Engineer: Which surface of this alphaproteobacterial anti-sigma factor antagonist does the 91-residue minibinder cover?

Target: MDLTTEHQGNQFTAFLSGQLKYQDNTEFRRLIEEINAAKVRNCVFDLSQLTAIDSAGLGMLVIASDNSETHGWEIVLRGVKGQVRKVLDLSRFDKLMTVIPDPSGE

Starting binder: SILERLERAEHRAEIFEMLVEISMAAEGKATEEVKFDFYLLLEFMKSADGGFDAAYYAKKIKNATSLEELEKILSKLKKIFAAYIKRELAQ

Folding the sequences together gives this model.
């Protein structure tokens, strides 16, 4: 996974690219700690450049949802498409967080 | 407040259910990848219930040598979390 971030006012944006897999756990945890410390109102996870997610990646996003509630920020996934969209839809991630599909309809 | 506890308990029950489903999806995964999903479940359970003995179950998962052993551990974890939710709803 490659990660870039942007913090403007009450919004934190994390751009994830490549694949989100169990090997990314340490970096993902550090990201969550950074978001918690930023004391933002919401965090957008931009998944438009993410091509694959495994079960560990799904679990990491579920843990992020728990952290968002505990630390008082809203979690939003955007740019969801391809394999990532299919997996998130099948897992019903809309029950835990706002999921915005990629405008291309994929 | 009672309402806040009920809403949080419902949300935590949904998170638990999703992490269980993720952990049960063992098809095509190496044993260590399955164990990693279980460790995420334990982490959540400890975060939700500070009295949960995550270290005990982490050791059991580490030592497990089959999917059958992991499934037995998961069955116990489901009962523990159900009891936690029941306690939260009773307060």
């Amino acid at each position: 996974m490659d990660l870039t971030t942007e913090h403007q006012g009450n919004q934190f944006t994390a751009f994830l690219s490549g694949q989100l897999k169990y090997q990314d756990n340490t970096e993902f945890r550090r990201l969550i700690e950074e978001i918690n410390a930023a004391k933002v109102r919401n965090c957008v996870f931009d998944l438009s450049q993410l091509t694959a997610i495994d079960s560990a990646g799904l679990g990491m996003l579920v843990i992020a949802s728990d952290n968002s509630e505990t630390h008082g920020w809203e979690i939003v996934l955007r740019g969801v498409k391809g394999q990532v969209r299919k997996v998130l839809d099948l897992s019903r991630f809309d029950k835990l967080m706002t999921v915005i599909p990629d405008p291309s309809g994929e | 407040s009672i309402l806040e506890r009920l809403e949080r308990a419902e949300h935590r029950a949904e998170i638990f259910e999703m992490l269980v489903e993720i952990s049960m999806a063992a098809e095509g995964k190496a044993t260590e990848e399955v164990k990693f999903d279980f460790y995420l479940l334990l982490e959540f359970m400890k975060s939700a219930d500070g009295g949960f003995d995550a270290a005990y179950y982490a050791k059991k998962i580490k030592n497990a040598t089959s999917l059958e052993e992991l499934e037995k551990i998961l069955s116990k974890l489901k009962k523990i979390f159900a009891a936690y939710i029941k306690r939260e709803l009773a307060q």

Analyst: A mostly helical face. The binder's first helix lies along target L58, V62, F93 and L96, beside the acidic D66 and E69, while its second covers target Y22, R29, S55, A56 and G59. All structures and binding outcomes here are computed predictions, not measurements. Each design is compared with its parent, the best so far.

Engineer: Do H11→T and D37→H together weaken binding?

Analyst: Yes, predicted binding is weaker, so the start remains the parent. Binder T11 only grazes target E69, to which histidine makes a hydrogen bond. Binder H37 keeps a bond to target S55 and rests against S55 and A56, but binder K29 loses its own bond to S55. Either edit could be responsible.

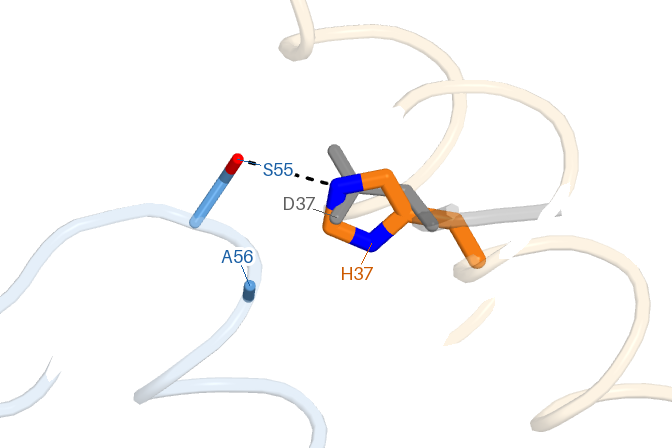
D37→H is shown with the old side chain in gray, the new one in orange, and target S55 and A56 in blue. Each close-up shows one of several predicted models, with close polar atoms joined by dashes; a bond that most other predictions lack is treated as absent in the text.

Engineer: True or false: I15→L strengthens binding.

Analyst: True, predicted binding improves, and this becomes the parent. Both isomers touch target V62, D66 and L96. With leucine, binder R12 gains a salt bridge to target D66, binder L19 meets target G59, and binder D37 bonds to the target's A56 backbone, though binder S47 loses its bond to D66. Leucine's different branching may let the helices settle better.

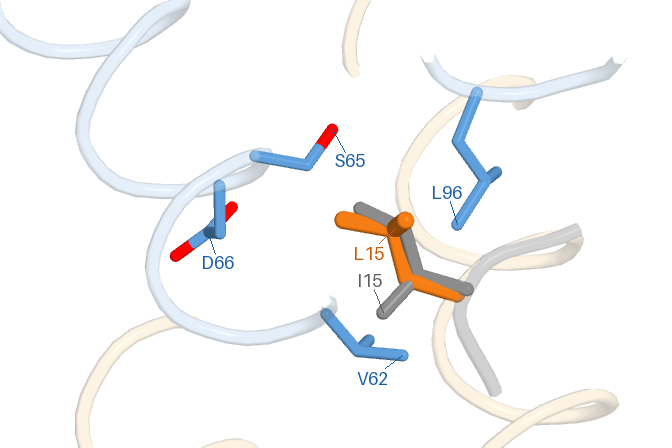
I15→L is shown with target V62, S65, D66 and L96.

Engineer: Give a verdict on H11→I with L15→I: tighter, looser or the same?

Analyst: Far looser, as modelled. Binder I11 cannot hydrogen-bond to target E69, and binder I15 retains only target L96. The salt bridge from binder R12 to target D66 also goes, suggesting a poorer fit along the first helix.

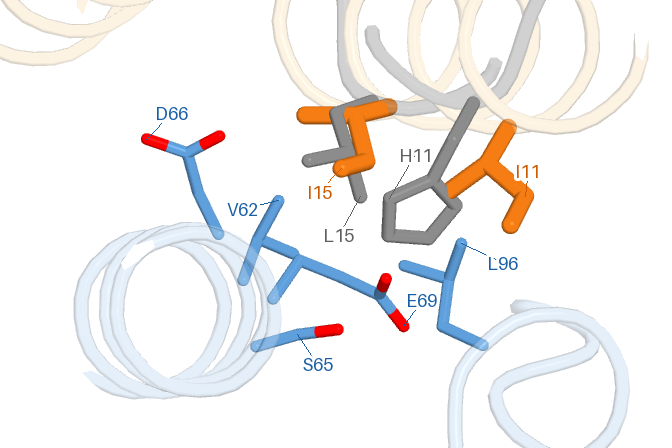
H11→I and L15→I are shown with target V62, S65, D66, E69 and L96.

Engineer: My colleague thinks I22→V binds more poorly than the parent. Do you agree?

Analyst: Yes, it is predicted to bind much more poorly. Binder I22 touches target S55 and L58, whereas valine, one carbon smaller, reaches only S55. The lost hydrophobic contact is the likely cost.

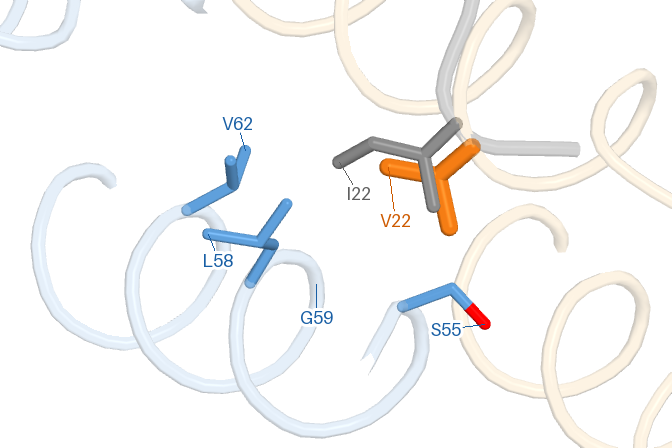
I22→V is shown with target S55, L58, G59 and V62.

Engineer: Does D37→Q make this a weaker binder?

Analyst: Yes, far weaker in the prediction. Binder D37 hydrogen-bonds to target S55 and the A56 backbone; the longer, neutral glutamine bonds to the S55 backbone instead. Binder K29 loses its bond to S55, and binder R12 its salt bridge, so the disturbance seems to spread.

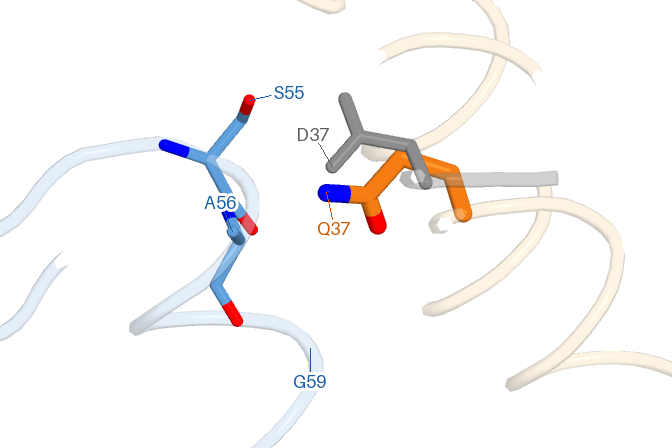
D37→Q is shown with target S55, A56 and G59.

Engineer: True or false: L15→W improves binding.

Analyst: False; computed binding is much weaker. Binder L15 fits against target V62, D66 and L96, but the tryptophan design has no reliable placement. The ring is plausibly too bulky, though there are no trustworthy contacts to confirm that.

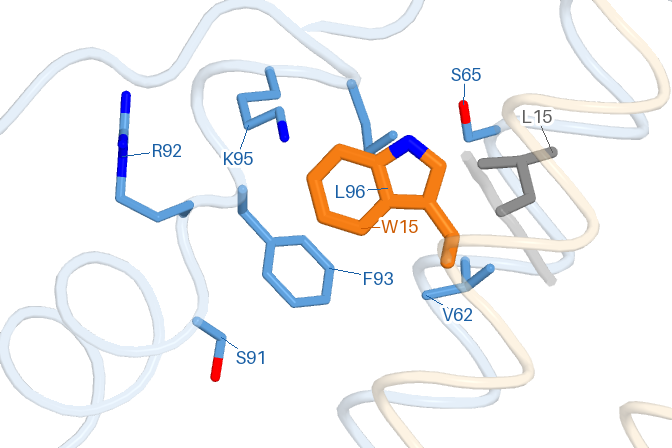
L15→W is laid onto the earlier design's pose, near target V62, S65, F93 and L96.

Engineer: Tighter, looser or the same for I22→R?

Analyst: Much looser, by prediction. The contacts of binder I22 with target S55 and L58 give way to an uncertain binding arrangement. Taken with valine, this suggests the parent needs a hydrophobic side chain of about isoleucine's size here.

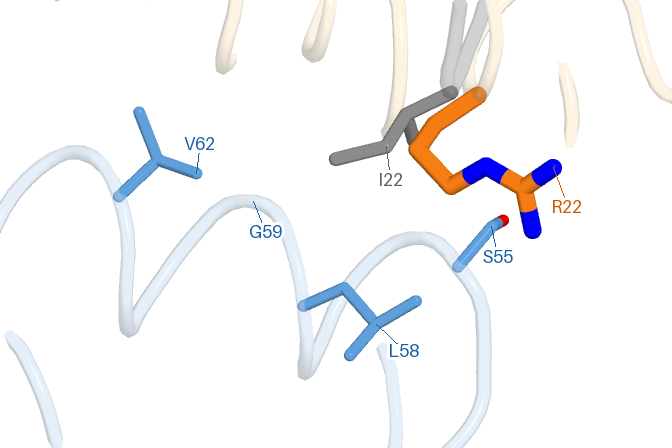
I22→R is shown with target S55, L58, G59 and V62.

Engineer: My colleague expects H11→I alone to weaken binding. What is your opinion?

Analyst: The prediction agrees: weaker. Binder I11 gives up the hydrogen bond to target E69 and scarcely reaches it, and a new salt bridge from binder E14 to target K95 apparently cannot compensate. The drop is smaller than when L15→I accompanies it, so both edits probably hurt that design.

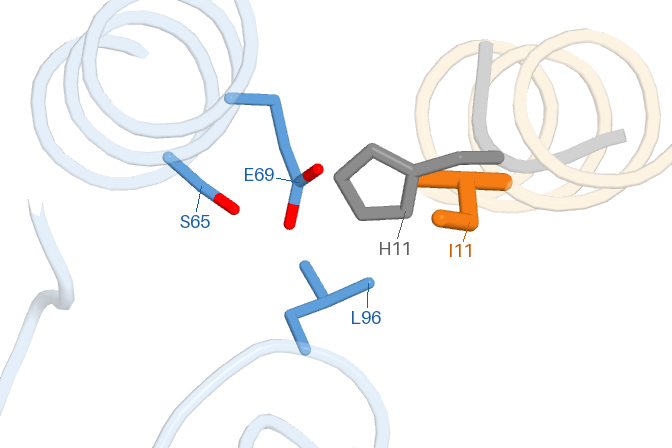
H11→I is shown with target S65, E69 and L96.

Engineer: Does H11→L weaken binding?

Analyst: Yes, modelled binding is weaker. Binder L11 still lies against target E69 but offers no hydrogen bond. Contact alone seems a poor substitute for histidine's polar interaction with that carboxylate.

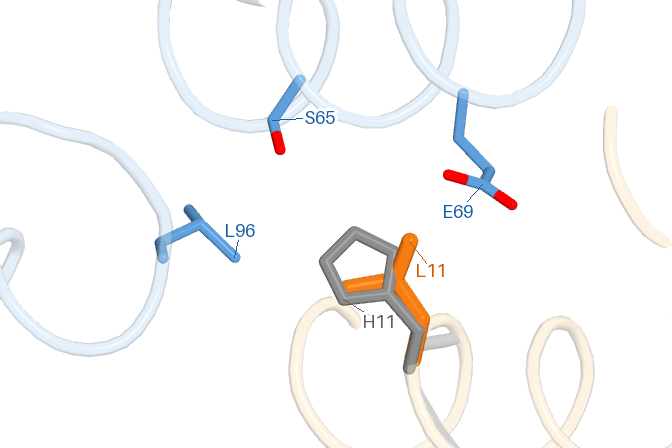
H11→L is shown with target S65, E69 and L96.

Engineer: True or false: D37→Y strengthens binding.

Analyst: False; expected binding falls sharply. Binder Y37 bonds to target S55 and touches A56, but lacks aspartate's bond to the A56 backbone. The binder shifts, perhaps to accommodate the ring, and its H11 and R12 lose their bonds to target E69 and D66, respectively.

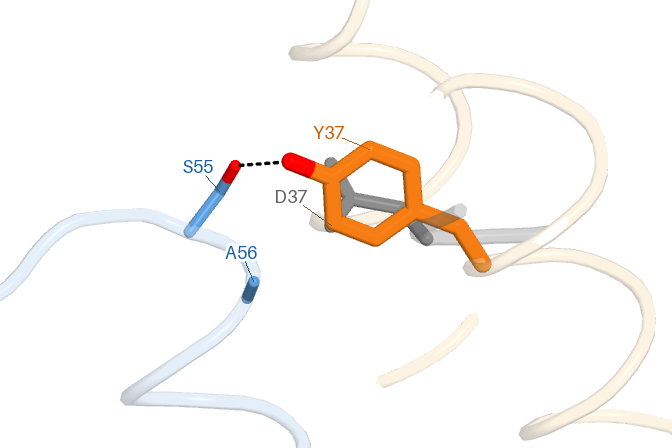
D37→Y is shown with target S55 and A56.

Engineer: What is the verdict on M18→R with E88→K?

Analyst: Far tighter in the prediction, and both edits pass into the new parent. Binder M18 lies on target F93 and L96, whereas R18 only brushes target L90 and S91. Binder position 88, on the fourth helix, makes no lasting contact before or after. The pose changes: binder H11 leaves target E69 to bond with the backbone of target S91 and R92, binder R8 meets target L96, and binder R12 loses its bridge to target D66. Those backbone bonds may explain the gain, but neither edit can take sole credit.

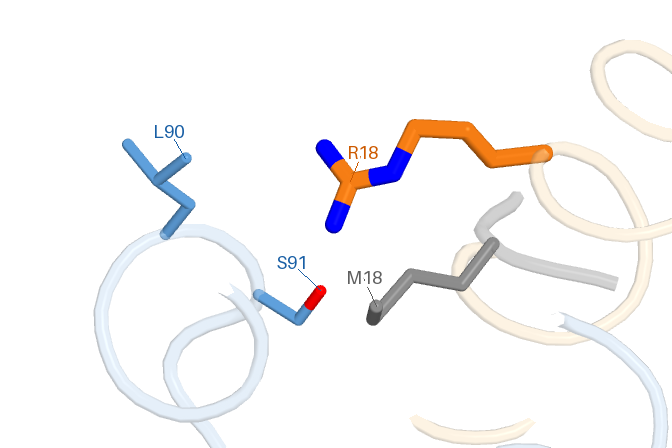
M18→R is shown with target L90 and S91, the old binder laid onto the new pose.

Engineer: Is my colleague right that E43→D binds more poorly?

Analyst: Yes, the predicted loss is large. Either acid at binder position 43 forms a salt bridge with target R29, but only glutamate also touches target I63. Its extra methylene seems to matter even when charge is preserved.

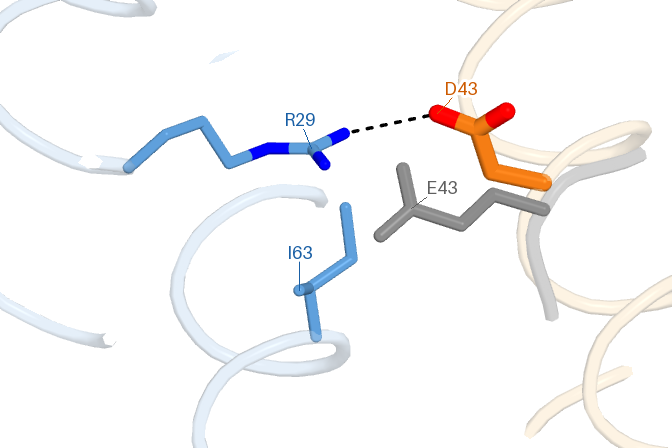
E43→D is shown with target R29 and I63.

Engineer: Does D37→H alone weaken this parent's binding?

Analyst: No, predicted binding is stronger, and the edit is kept. Here binder D37 only bonds to target S55. Histidine retains that bond, nestles against S55 and A56, and adds a bond to the target's A56 backbone, which probably helps. Its earlier appearance involves H11→T and a different pose, either of which could explain the contrast.

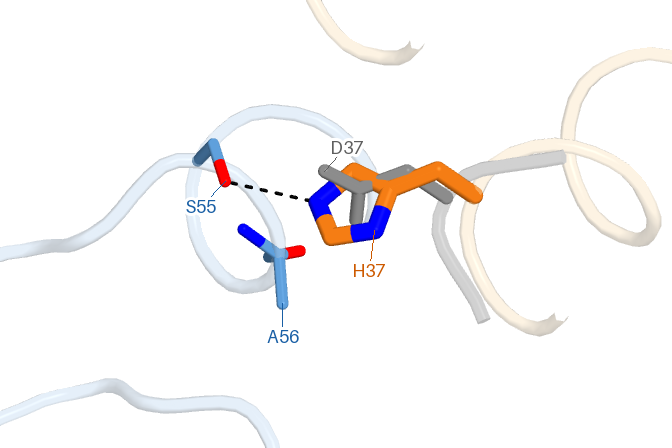
D37→H is shown with target S55 and A56.

Engineer: True or false: F16→H strengthens binding.

Analyst: False; computed binding weakens. Both rings cover target G59, V62 and I63, but polar histidine presumably suits that nonpolar patch less well. Binder H37 also loses its bond to the target's A56 backbone.

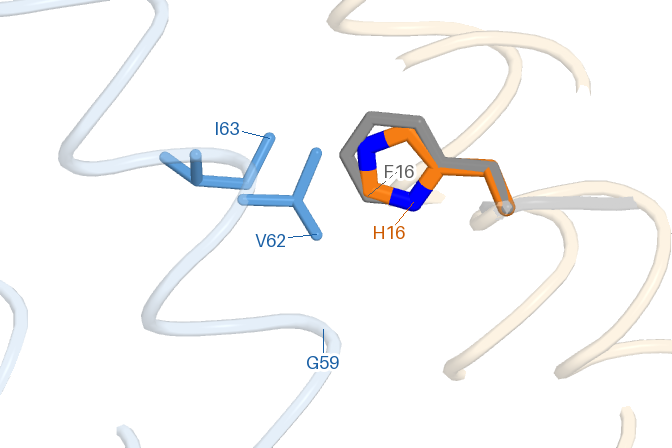
F16→H is shown with target G59, V62 and I63.

Engineer: Tighter, looser or the same for R5→H with L19→T?

Analyst: About the same, as predicted, so the parent stays. Binder H5 bonds to target E69, which arginine hardly reaches, and binder T19 keeps leucine's contacts with target S55 and L58. Binder I22 gains target S55, while binder F36 loses target M60. These changes may be minor or may cancel.

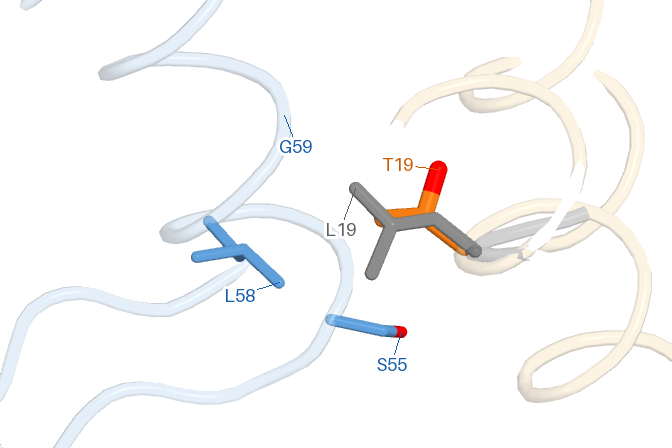
L19→T is shown with target S55, L58 and G59.

Engineer: My colleague suspects R18→Y binds more poorly. Is that so?

Analyst: No, predicted binding is comparable, and the parent is unchanged. Binder R18 only skims target L90 and S91, and tyrosine makes no persistent contact, so there seems little to lose.

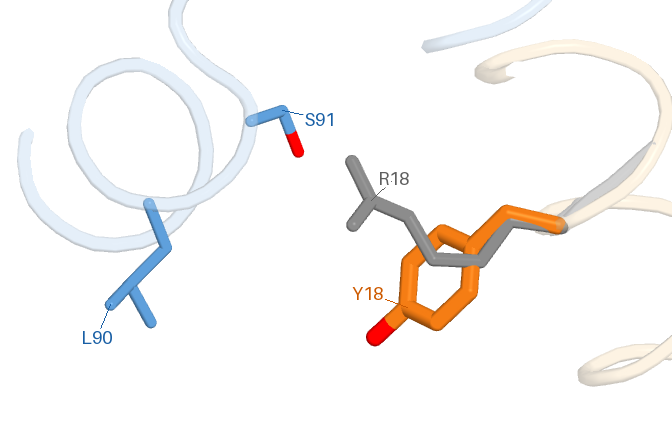
R18→Y is shown with target L90 and S91.

Engineer: Do R8→Y and L15→T make a weaker binder?

Analyst: Yes, far weaker in the model. Binder Y8 touches target K95 and L96 but forfeits arginine's salt bridge to target E69. Binder T15 keeps target V62 and F93 while trading S91 for L96, and binder H11 loses both backbone bonds. The two edits' effects cannot be separated.

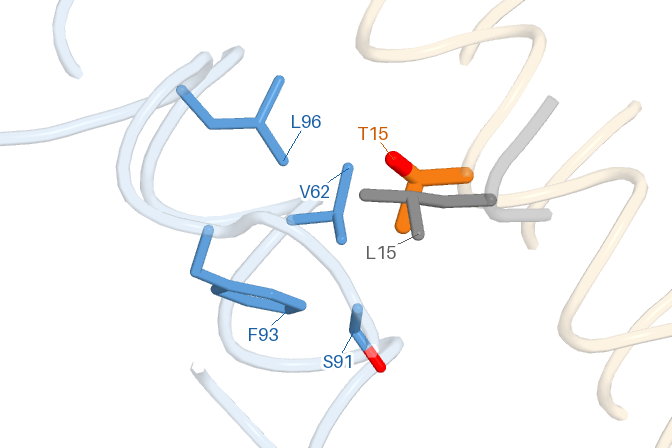
L15→T is shown with target V62, S91, F93 and L96.

Engineer: True or false: R18→M strengthens binding.

Analyst: False; predicted binding is essentially unchanged, so arginine stays. Binder M18 grazes target S91, much as arginine grazes L90 and S91. This parent apparently does not need R18, which hints that E88→K matters in the earlier pair. That edit is never isolated, however, and no direct contact explains it.

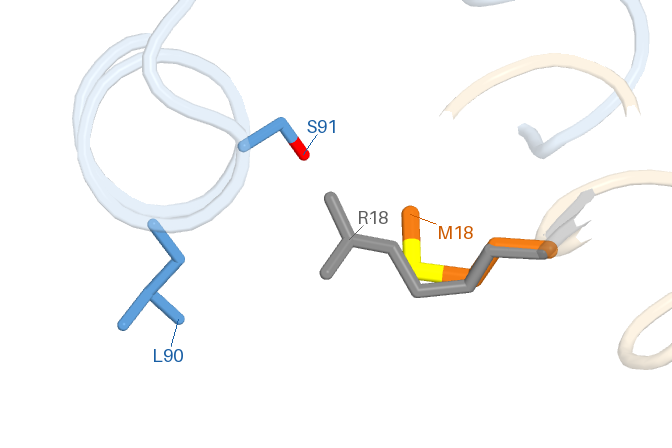
R18→M is shown with target L90 and S91.

Engineer: Which design is best overall?

Analyst: The one carrying I15→L, M18→R, D37→H and E88→K, which is predicted to bind far better than the start.

Its sequence is: SILERLERAEHRAELFERLVEISMAAEGKATEEVKFHFYLLLEFMKSADGGFDAAYYAKKIKNATSLEELEKILSKLKKIFAAYIKRKLAQ

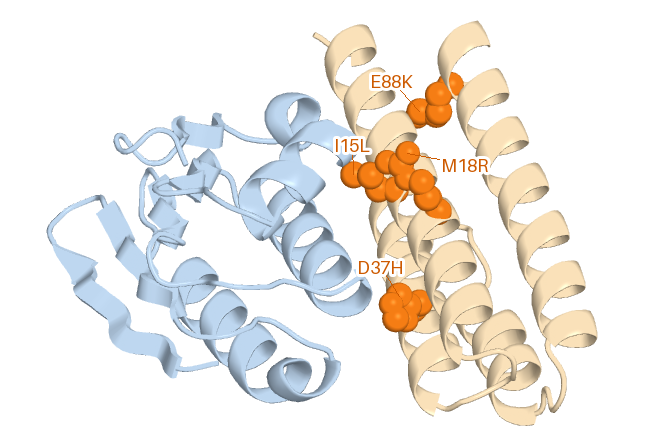
The whole final complex is shown with the target in pale blue, the binder in pale orange, and side chains that differ from the start as orange spheres.

Engineer: What does this target want from a binder?

Analyst: The predictions favor a nonpolar centre with polar anchors around it. On the first helix, binder L15 and F16 together cover target V62, I63 and F93. Binder H11 bonds to the target backbone at S91 and R92, and binder R8 and R12 pair with target E69. On the second helix, binder H37 holds target S55 and A56, binder F36 and L40 cover target Y22, M60 and I63, and binder E43 is long enough to reach both target R29 and I63.

Binder position 18 is tolerant in the final pose, but the predictions disfavor a polar ring at 16, a shorter acid at 43, and tyrosine at 8 combined with threonine at 15. In the earlier pose, they favor keeping isoleucine at 22 over valine or arginine, and avoiding aliphatic side chains at 11, tryptophan at 15, and glutamine or tyrosine at 37.